User: The target is a ribosomal protein L7Ae/L30e/S12e/Gadd45 domain-containing protein.

Target sequence: MQDKVVNSIQMAIRAGKTIRGEGLIPSIINGSSKLVIYTSTIGNNSKKKILNKSKTAGIPAFELDELRFNSISNKAASAYGITDQGFAASLIEKLTSDKSTSADFNLSADTEKK

Starting nanobody, numbered sequentially: QVQLQESGGGLVQAGDSLRLSCAASGRTSGIVLMGWFRQAPGKEREFVAASALSTYYADSVKGRFTISRNNAKNTVYLQMNSLKPEDTAVYYCVAARFFSRDSVPDPEFYQYWGQGTQVTVSS

This is the structural model for those sequences.
């Protein structure tokens, strides 16, 4: 099964509907970003800033595991803002859909709380 | 402006099964994490299970409980098998617009809470 989440982000990048780097936090504050995707290895300061600003702006933010996040692009990035509502809605659906039980089972075994 | 409504609680015998449902209404389009906490009398709220891209379970319920989600109905389910008296609690549906793996078991991470449904397991 292809990675529908990664593919959707890649399509948003090709369509010019993402923002990253220095423009990301301003895009959250001004409402241009509709969804934020960040890597699981993002620095704590950046994660805190993204979550706080996203909460204030009322937009969702989602942590994606590093392996999948790194497959999005060869360029270095720690987070993407999705700036199109249609792409954001479609991506949220993929992030929350029922999944294959074998993949979910393996992740559950590795991800239980402390 | 998200409302969560639980259903499916009740009184059962040890070894029985129950299925809890939680329907979300209101501005649900940005909810990326839904799950369940529980609270027994005199105890703190305890993480049970959550669903986002993956599913997460507390050690005490792993293998017995299964969380699933129907996005078309904005509903999350908790299938509870092999129930024990220790599972007796009020079960709360929870949701958030944020997902972070290390915050899943933290009750303060969740923005929306249902009113709870009582599950009682007698021996």

Reply: All structures and binding changes here are computed predictions, not measurements.

User: Assume the nanobody gets tyrosine in place of Pro105. Is binding predicted to drop?

Reply: Yes, it is predicted to drop. Neither residue holds a steady target contact at this CDR3 position. The pose shifts and binder Arg101 gains a salt bridge to target Glu63, so the contacts don't explain the loss.

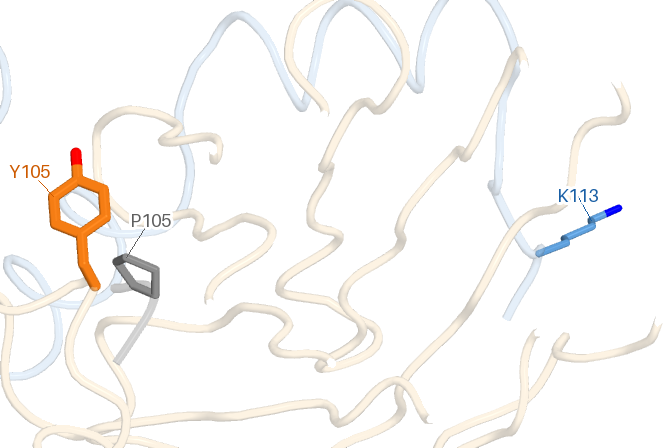
Tyrosine (orange) in place of Pro105 (gray), with target Lys113 (blue). Dashes in these pictures mark polar contacts in a single prediction; the text goes by what most predictions agree on, which may be fewer bonds.

User: Do phenylalanine in place of Ser29 and asparagine in place of Ser54 make a better binder?

Reply: Yes, a better one is predicted, and it becomes the reference for the next step. Neither serine made steady contact. Now Phe29 in CDR1 lies against target Gln85, Ala89 and Ile92, while Asn54 in CDR2 grazes target Lys99. Covering that helix plausibly helps, though the mutations come together.

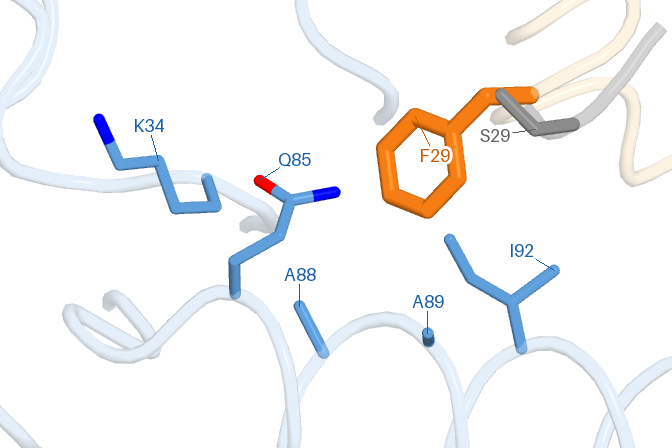
Phenylalanine in place of Ser29, with target Gln85, Ala89 and Ile92.

User: Classify serine in place of Asn54 plus glycine in place of Phe98: enhancing, neutral or detrimental?

Reply: Strongly detrimental to predicted affinity. Phe98 in CDR3 covered target Leu51, Ser54, Lys55 and Ala61; glycine only skims the surface, and the pose shifts. Binder position 54 also loses its faint contact. Lost packing and a floppier loop may be responsible.

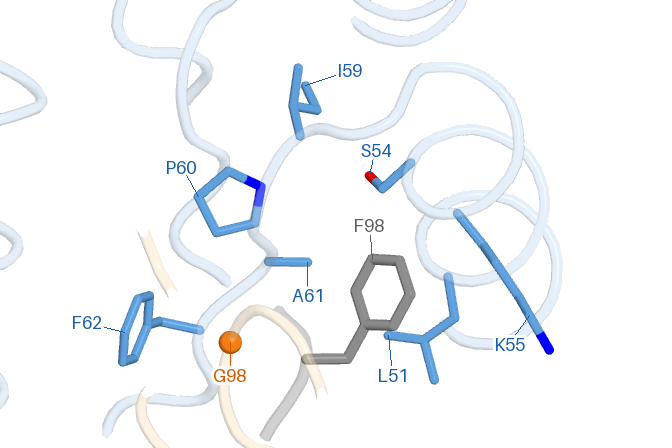
Glycine in place of Phe98, with target Leu51, Lys55 and Ala61.

User: Are arginine in place of Ser100 and aspartate in place of Pro105 likely to be harmful?

Reply: Yes, they are predicted to be very harmful. Binder Ser100 hydrogen-bonded to target Lys47 and Glu63. Arginine loses both bonds and brings positive charge near that lysine, probably repelling it. Asp105 settles against target Lys114, where proline brushed Lys113.

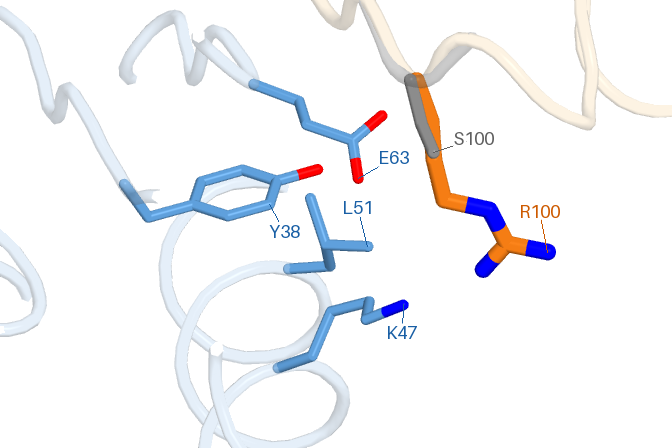
Arginine in place of Ser100, with target Lys47 and Glu63.

User: True or false: aspartate in place of Ala52 plus tyrosine in place of Phe98 strengthens binding.

Reply: False; predicted binding gets far weaker. Ala52 rested on target Phe62, and Phe98 on the patch around target Leu51. Burying a charge could be costly, but the variant can't be placed reliably, so neither mutation can be singled out.

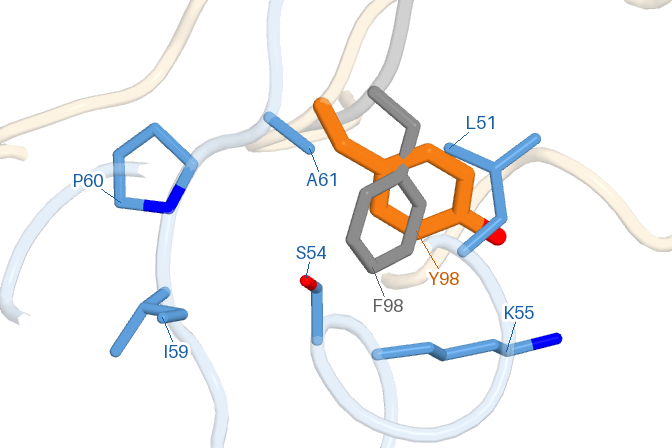
Tyrosine in place of Phe98, with target Leu51, Lys55 and Ala61.

User: Tell me whether arginine in place of Phe99 affects binding.

Reply: It seems to: predicted binding weakens sharply. Phe99 paired its backbone with target strand residues Ala61 and Glu63 and leaned on Phe62 between them. The new arrangement is uncertain, but a flexible, charged side chain probably substitutes poorly for the ring.

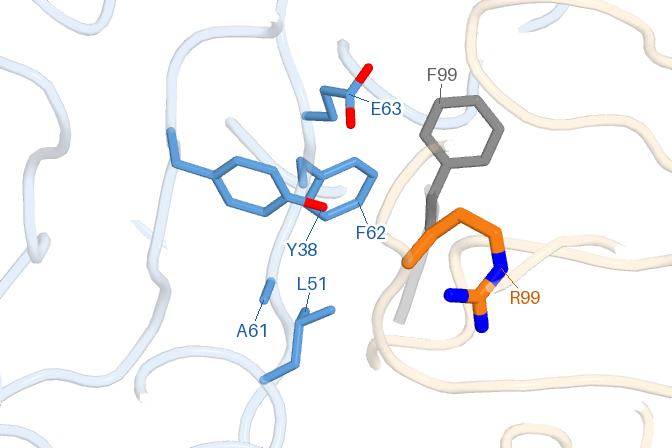
Arginine in place of Phe99, with target Ala61, Phe62 and Glu63.

User: Assume asparagine in place of Phe29 and serine in place of Ile31. Is binding predicted to drop?

Reply: Yes, a steep drop is predicted. Asn29 loses the ring's hold on the target helix, and Ser31 grazes only target Thr96, where isoleucine also reached Ile92. This suggests CDR1 needs hydrophobic bulk.

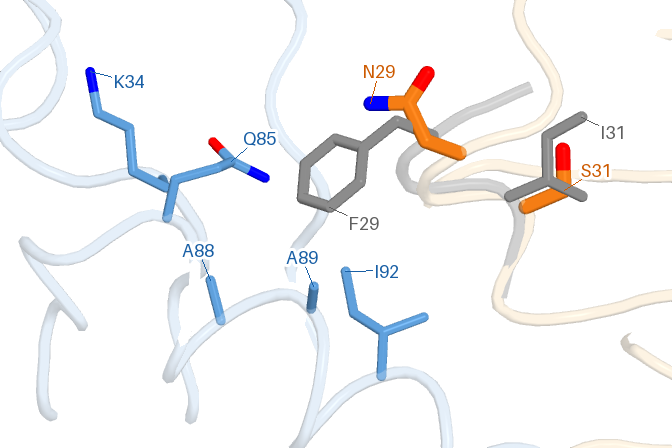
Asparagine in place of Phe29 and serine in place of Ile31, with target Ala89 and Ile92.

User: Do tyrosine in place of Phe29 and lysine in place of Ala58 improve the binder?

Reply: No, it's predicted to be about the same, so the reference stays. Tyr29 keeps the helix packing and adds hydrogen bonds to target Gln85 and the Lys34 backbone, while position 58 remains peripheral. Binder Lys62 loses its salt bridge to target Asp110, perhaps offsetting the gains.

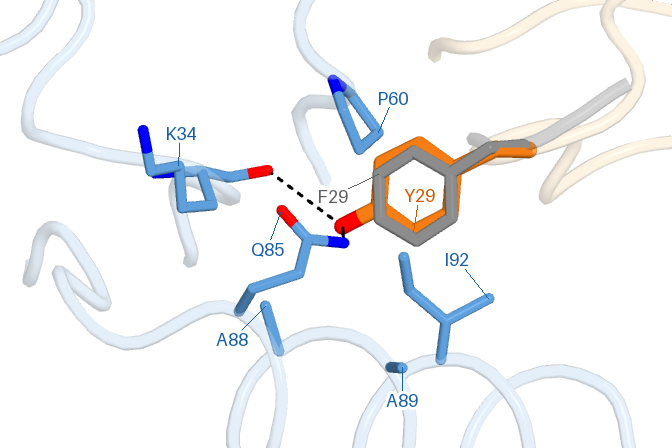
Tyrosine in place of Phe29, with target Lys34, Gln85 and Ile92.

User: How would you classify valine in place of Tyr56?

Reply: Highly detrimental, by prediction. This CDR2 tyrosine only brushed target Ser108, Ala109 and Thr111; valine meets target Leu107 in a shifted pose. Those contacts don't explain so large a loss.

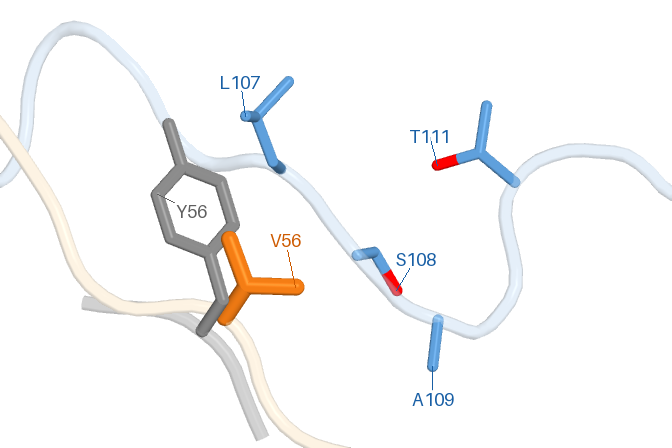
Valine in place of Tyr56, with target Leu107, Ser108 and Ala109.

User: Is proline in place of Leu53 likely to hurt?

Reply: Yes, it is expected to hurt badly. Leu53 nestled against target Phe62 and Leu95, sharing a backbone hydrogen bond with the latter. Proline loses that bond and the Phe62 contact, plausibly because its rigid ring, lacking an amide hydrogen, reshapes CDR2.

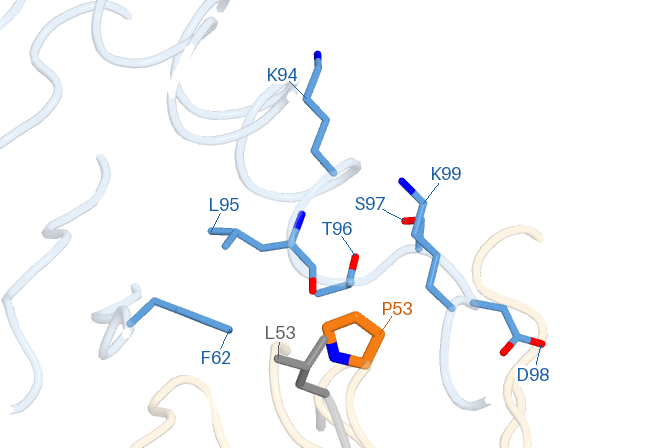
Proline in place of Leu53, with target Phe62 and Leu95.

User: True or false: proline in place of Ala52 plus arginine in place of Leu53 strengthens binding.

Reply: False; modelled binding gets weaker. Pro52 still touches target Phe62. Arg53 keeps the backbone bond but trades packing against target Phe62 and Leu95 for target Ser100. Positive charge may be unwelcome near target Arg68.

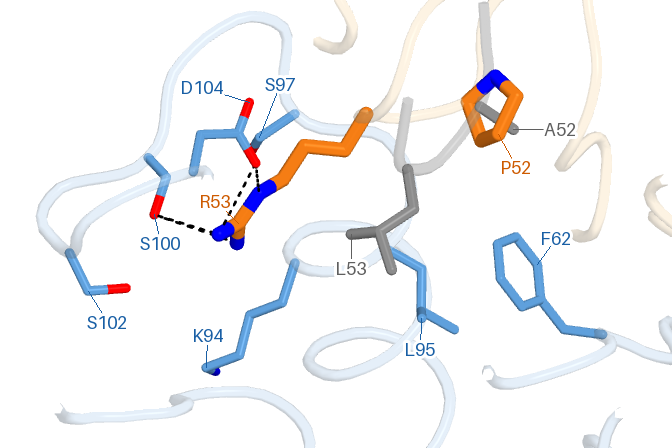
Proline in place of Ala52 and arginine in place of Leu53, with target Phe62 and Leu95.

User: Tell me whether methionine in place of Leu53 affects binding.

Reply: It doesn't appear to in the predictions. Similarly hydrophobic, methionine preserves leucine's packing and backbone bond and also reaches target Arg68, while binder Lys62 loses its salt bridge. The reference keeps leucine.

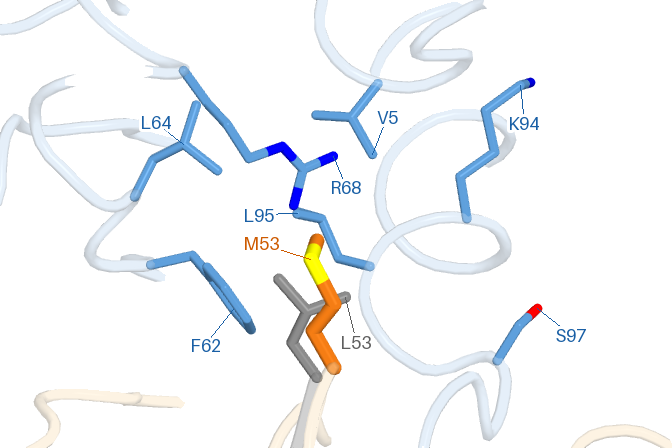
Methionine in place of Leu53, with target Phe62, Arg68 and Leu95.

User: Assume glutamate in place of Leu53 and aspartate in place of Ala96. Is binding predicted to drop?

Reply: No, it's predicted to rise, making this the reference. Glu53 retains leucine's contacts and adds a salt bridge to target Arg68. Asp96 in CDR3, like alanine, has no steady contact. The charge pair is a plausible cause, but the pose shifts and neither mutation is isolated.

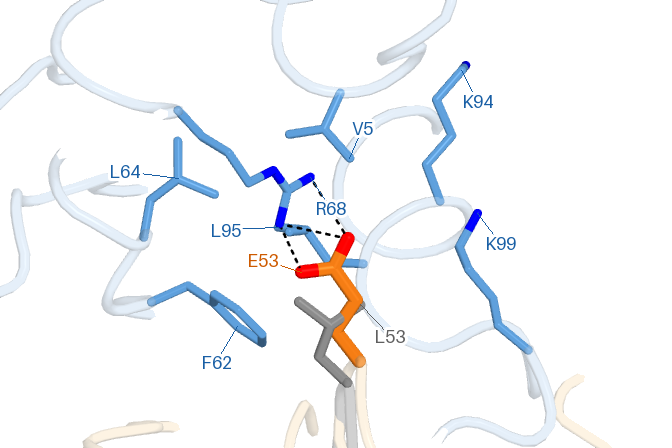
Glutamate in place of Leu53, with target Phe62, Arg68 and Leu95.

User: Does tyrosine in place of Phe99 make a better binder?

Reply: No, predicted binding is level, and phenylalanine stays. Tyrosine keeps the same backbone bonds and packing along the target strand, suggesting that the ring matters and the hydroxyl adds little.

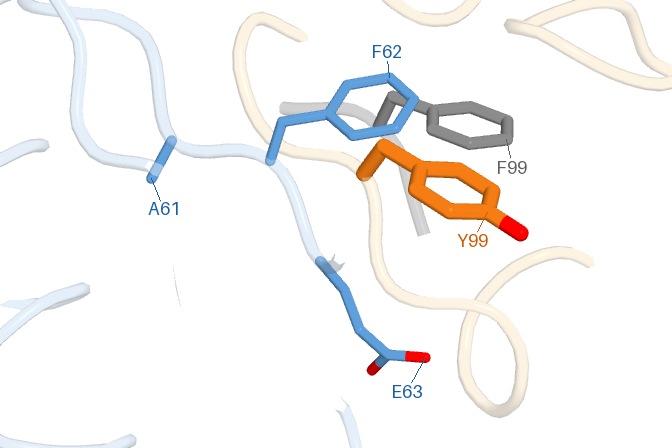
Tyrosine in place of Phe99, with target Ala61, Phe62 and Glu63.

User: Classify tyrosine in place of Ala52 plus glutamine in place of Tyr56.

Reply: Neutral for predicted affinity, so neither is kept. Tyr52 touches target Phe62 as alanine did, though binder Glu53 slips off that ring. Position 56 has no steady contact before or after.

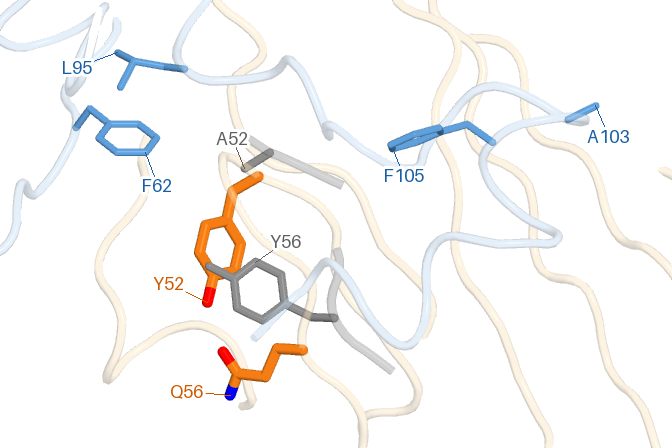
Tyrosine in place of Ala52 and glutamine in place of Tyr56, with target Phe62 and Leu95.

User: Is threonine in place of Phe98 likely to be harmful?

Reply: No, it's predicted to be beneficial, and this becomes the reference. Threonine gives up target Tyr38, keeps Leu51 and Ala61, and hydrogen-bonds to Lys55. In the shifted pose, that target lysine also forms a salt bridge with binder Asp96 and bonds to the backbone of binder Phe109. A small polar side chain may make room for this network while, unlike glycine, still packing.

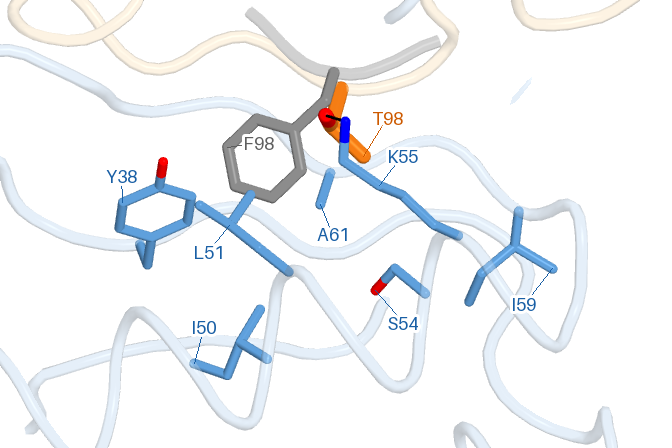
Threonine in place of Phe98, with target Leu51, Lys55 and Ala61.

User: True or false: leucine in place of Glu53 plus serine in place of Asp96 strengthens binding.

Reply: False; predicted binding weakens. The salt bridges to target Arg68 and Lys55 both disappear, along with binder Phe109's bond to that lysine. This supports the acidic pair without separating their contributions.

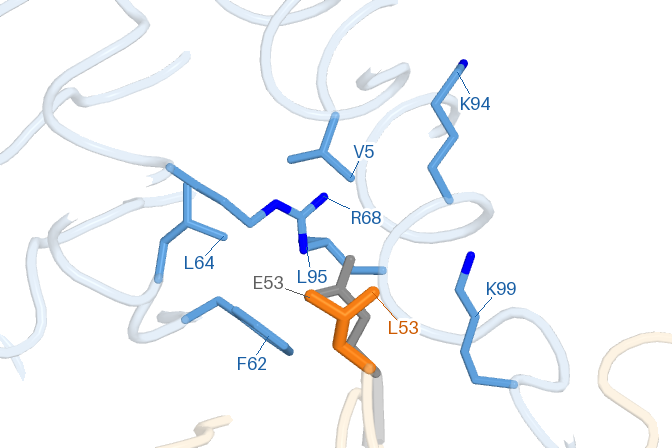
Leucine in place of Glu53, with target Phe62, Arg68 and Leu95.

User: Tell me whether tyrosine in place of Arg101 plus isoleucine in place of Pro105 affects binding.

Reply: Apparently not: computed binding is about the same, and neither is kept. Tyr101 retains the backbone bond to target Glu63 and adds contacts with target Ser40 and Asp65, while position 105 stays unengaged. Binder Glu53 and Phe99 lose some packing, possibly cancelling any gain.

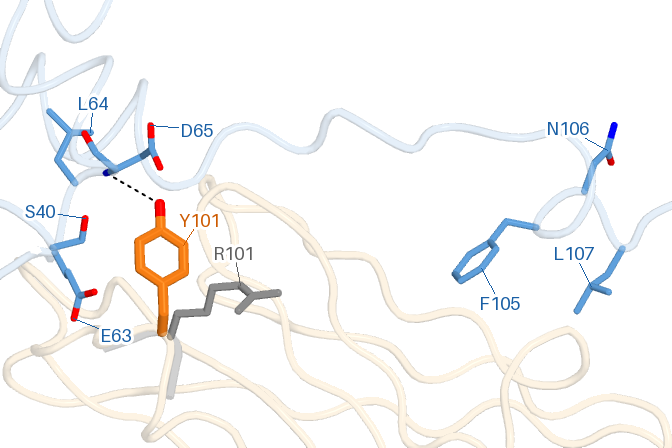
Tyrosine in place of Arg101, with target Ser40, Glu63 and Asp65.

User: Which design is best overall?

Reply: The one carrying Phe29, Glu53, Asn54, Asp96 and Thr98. It is predicted to bind far better than the start, with a confidently modelled interface.

Its sequence: QVQLQESGGGLVQAGDSLRLSCAASGRTFGIVLMGWFRQAPGKEREFVAASAENTYYADSVKGRFTISRNNAKNTVYLQMNSLKPEDTAVYYCVADRTFSRDSVPDPEFYQYWGQGTQVTVSS

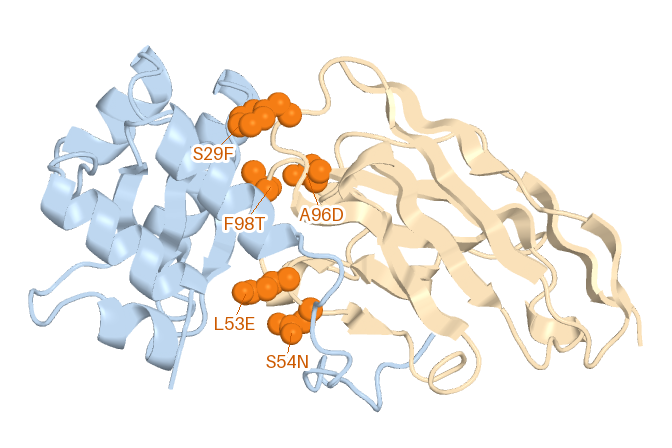
The final complex, with the target pale blue, the binder pale orange and changed side chains as orange spheres.

User: What does this target want from a binder?

Reply: The predictions favor a CDR3 whose backbone, at positions 97, 99 and 101, bonds to target Ala61 and Glu63. Around it, they favor an aromatic ring at binder position 99, serine at 100, and threonine at 98 with aspartate at 96 to engage target Lys55.

Elsewhere, they favor an aromatic ring at binder position 29 against the target's Gln85–Ile92 helix and an uncharged residue at 52 beside target Phe62. Position 53 does best keeping its packing and backbone bond to target Leu95, with glutamate also reaching target Arg68.

They disfavor arginine at binder position 99, proline at 53, valine at 56 and tyrosine at 105. Judging from paired mutations only, they also count against arginine at 53 or 100, aspartate at 52, glycine at 98 and small polar residues at 29 and 31. Extra contacts alone often leave predicted binding unchanged.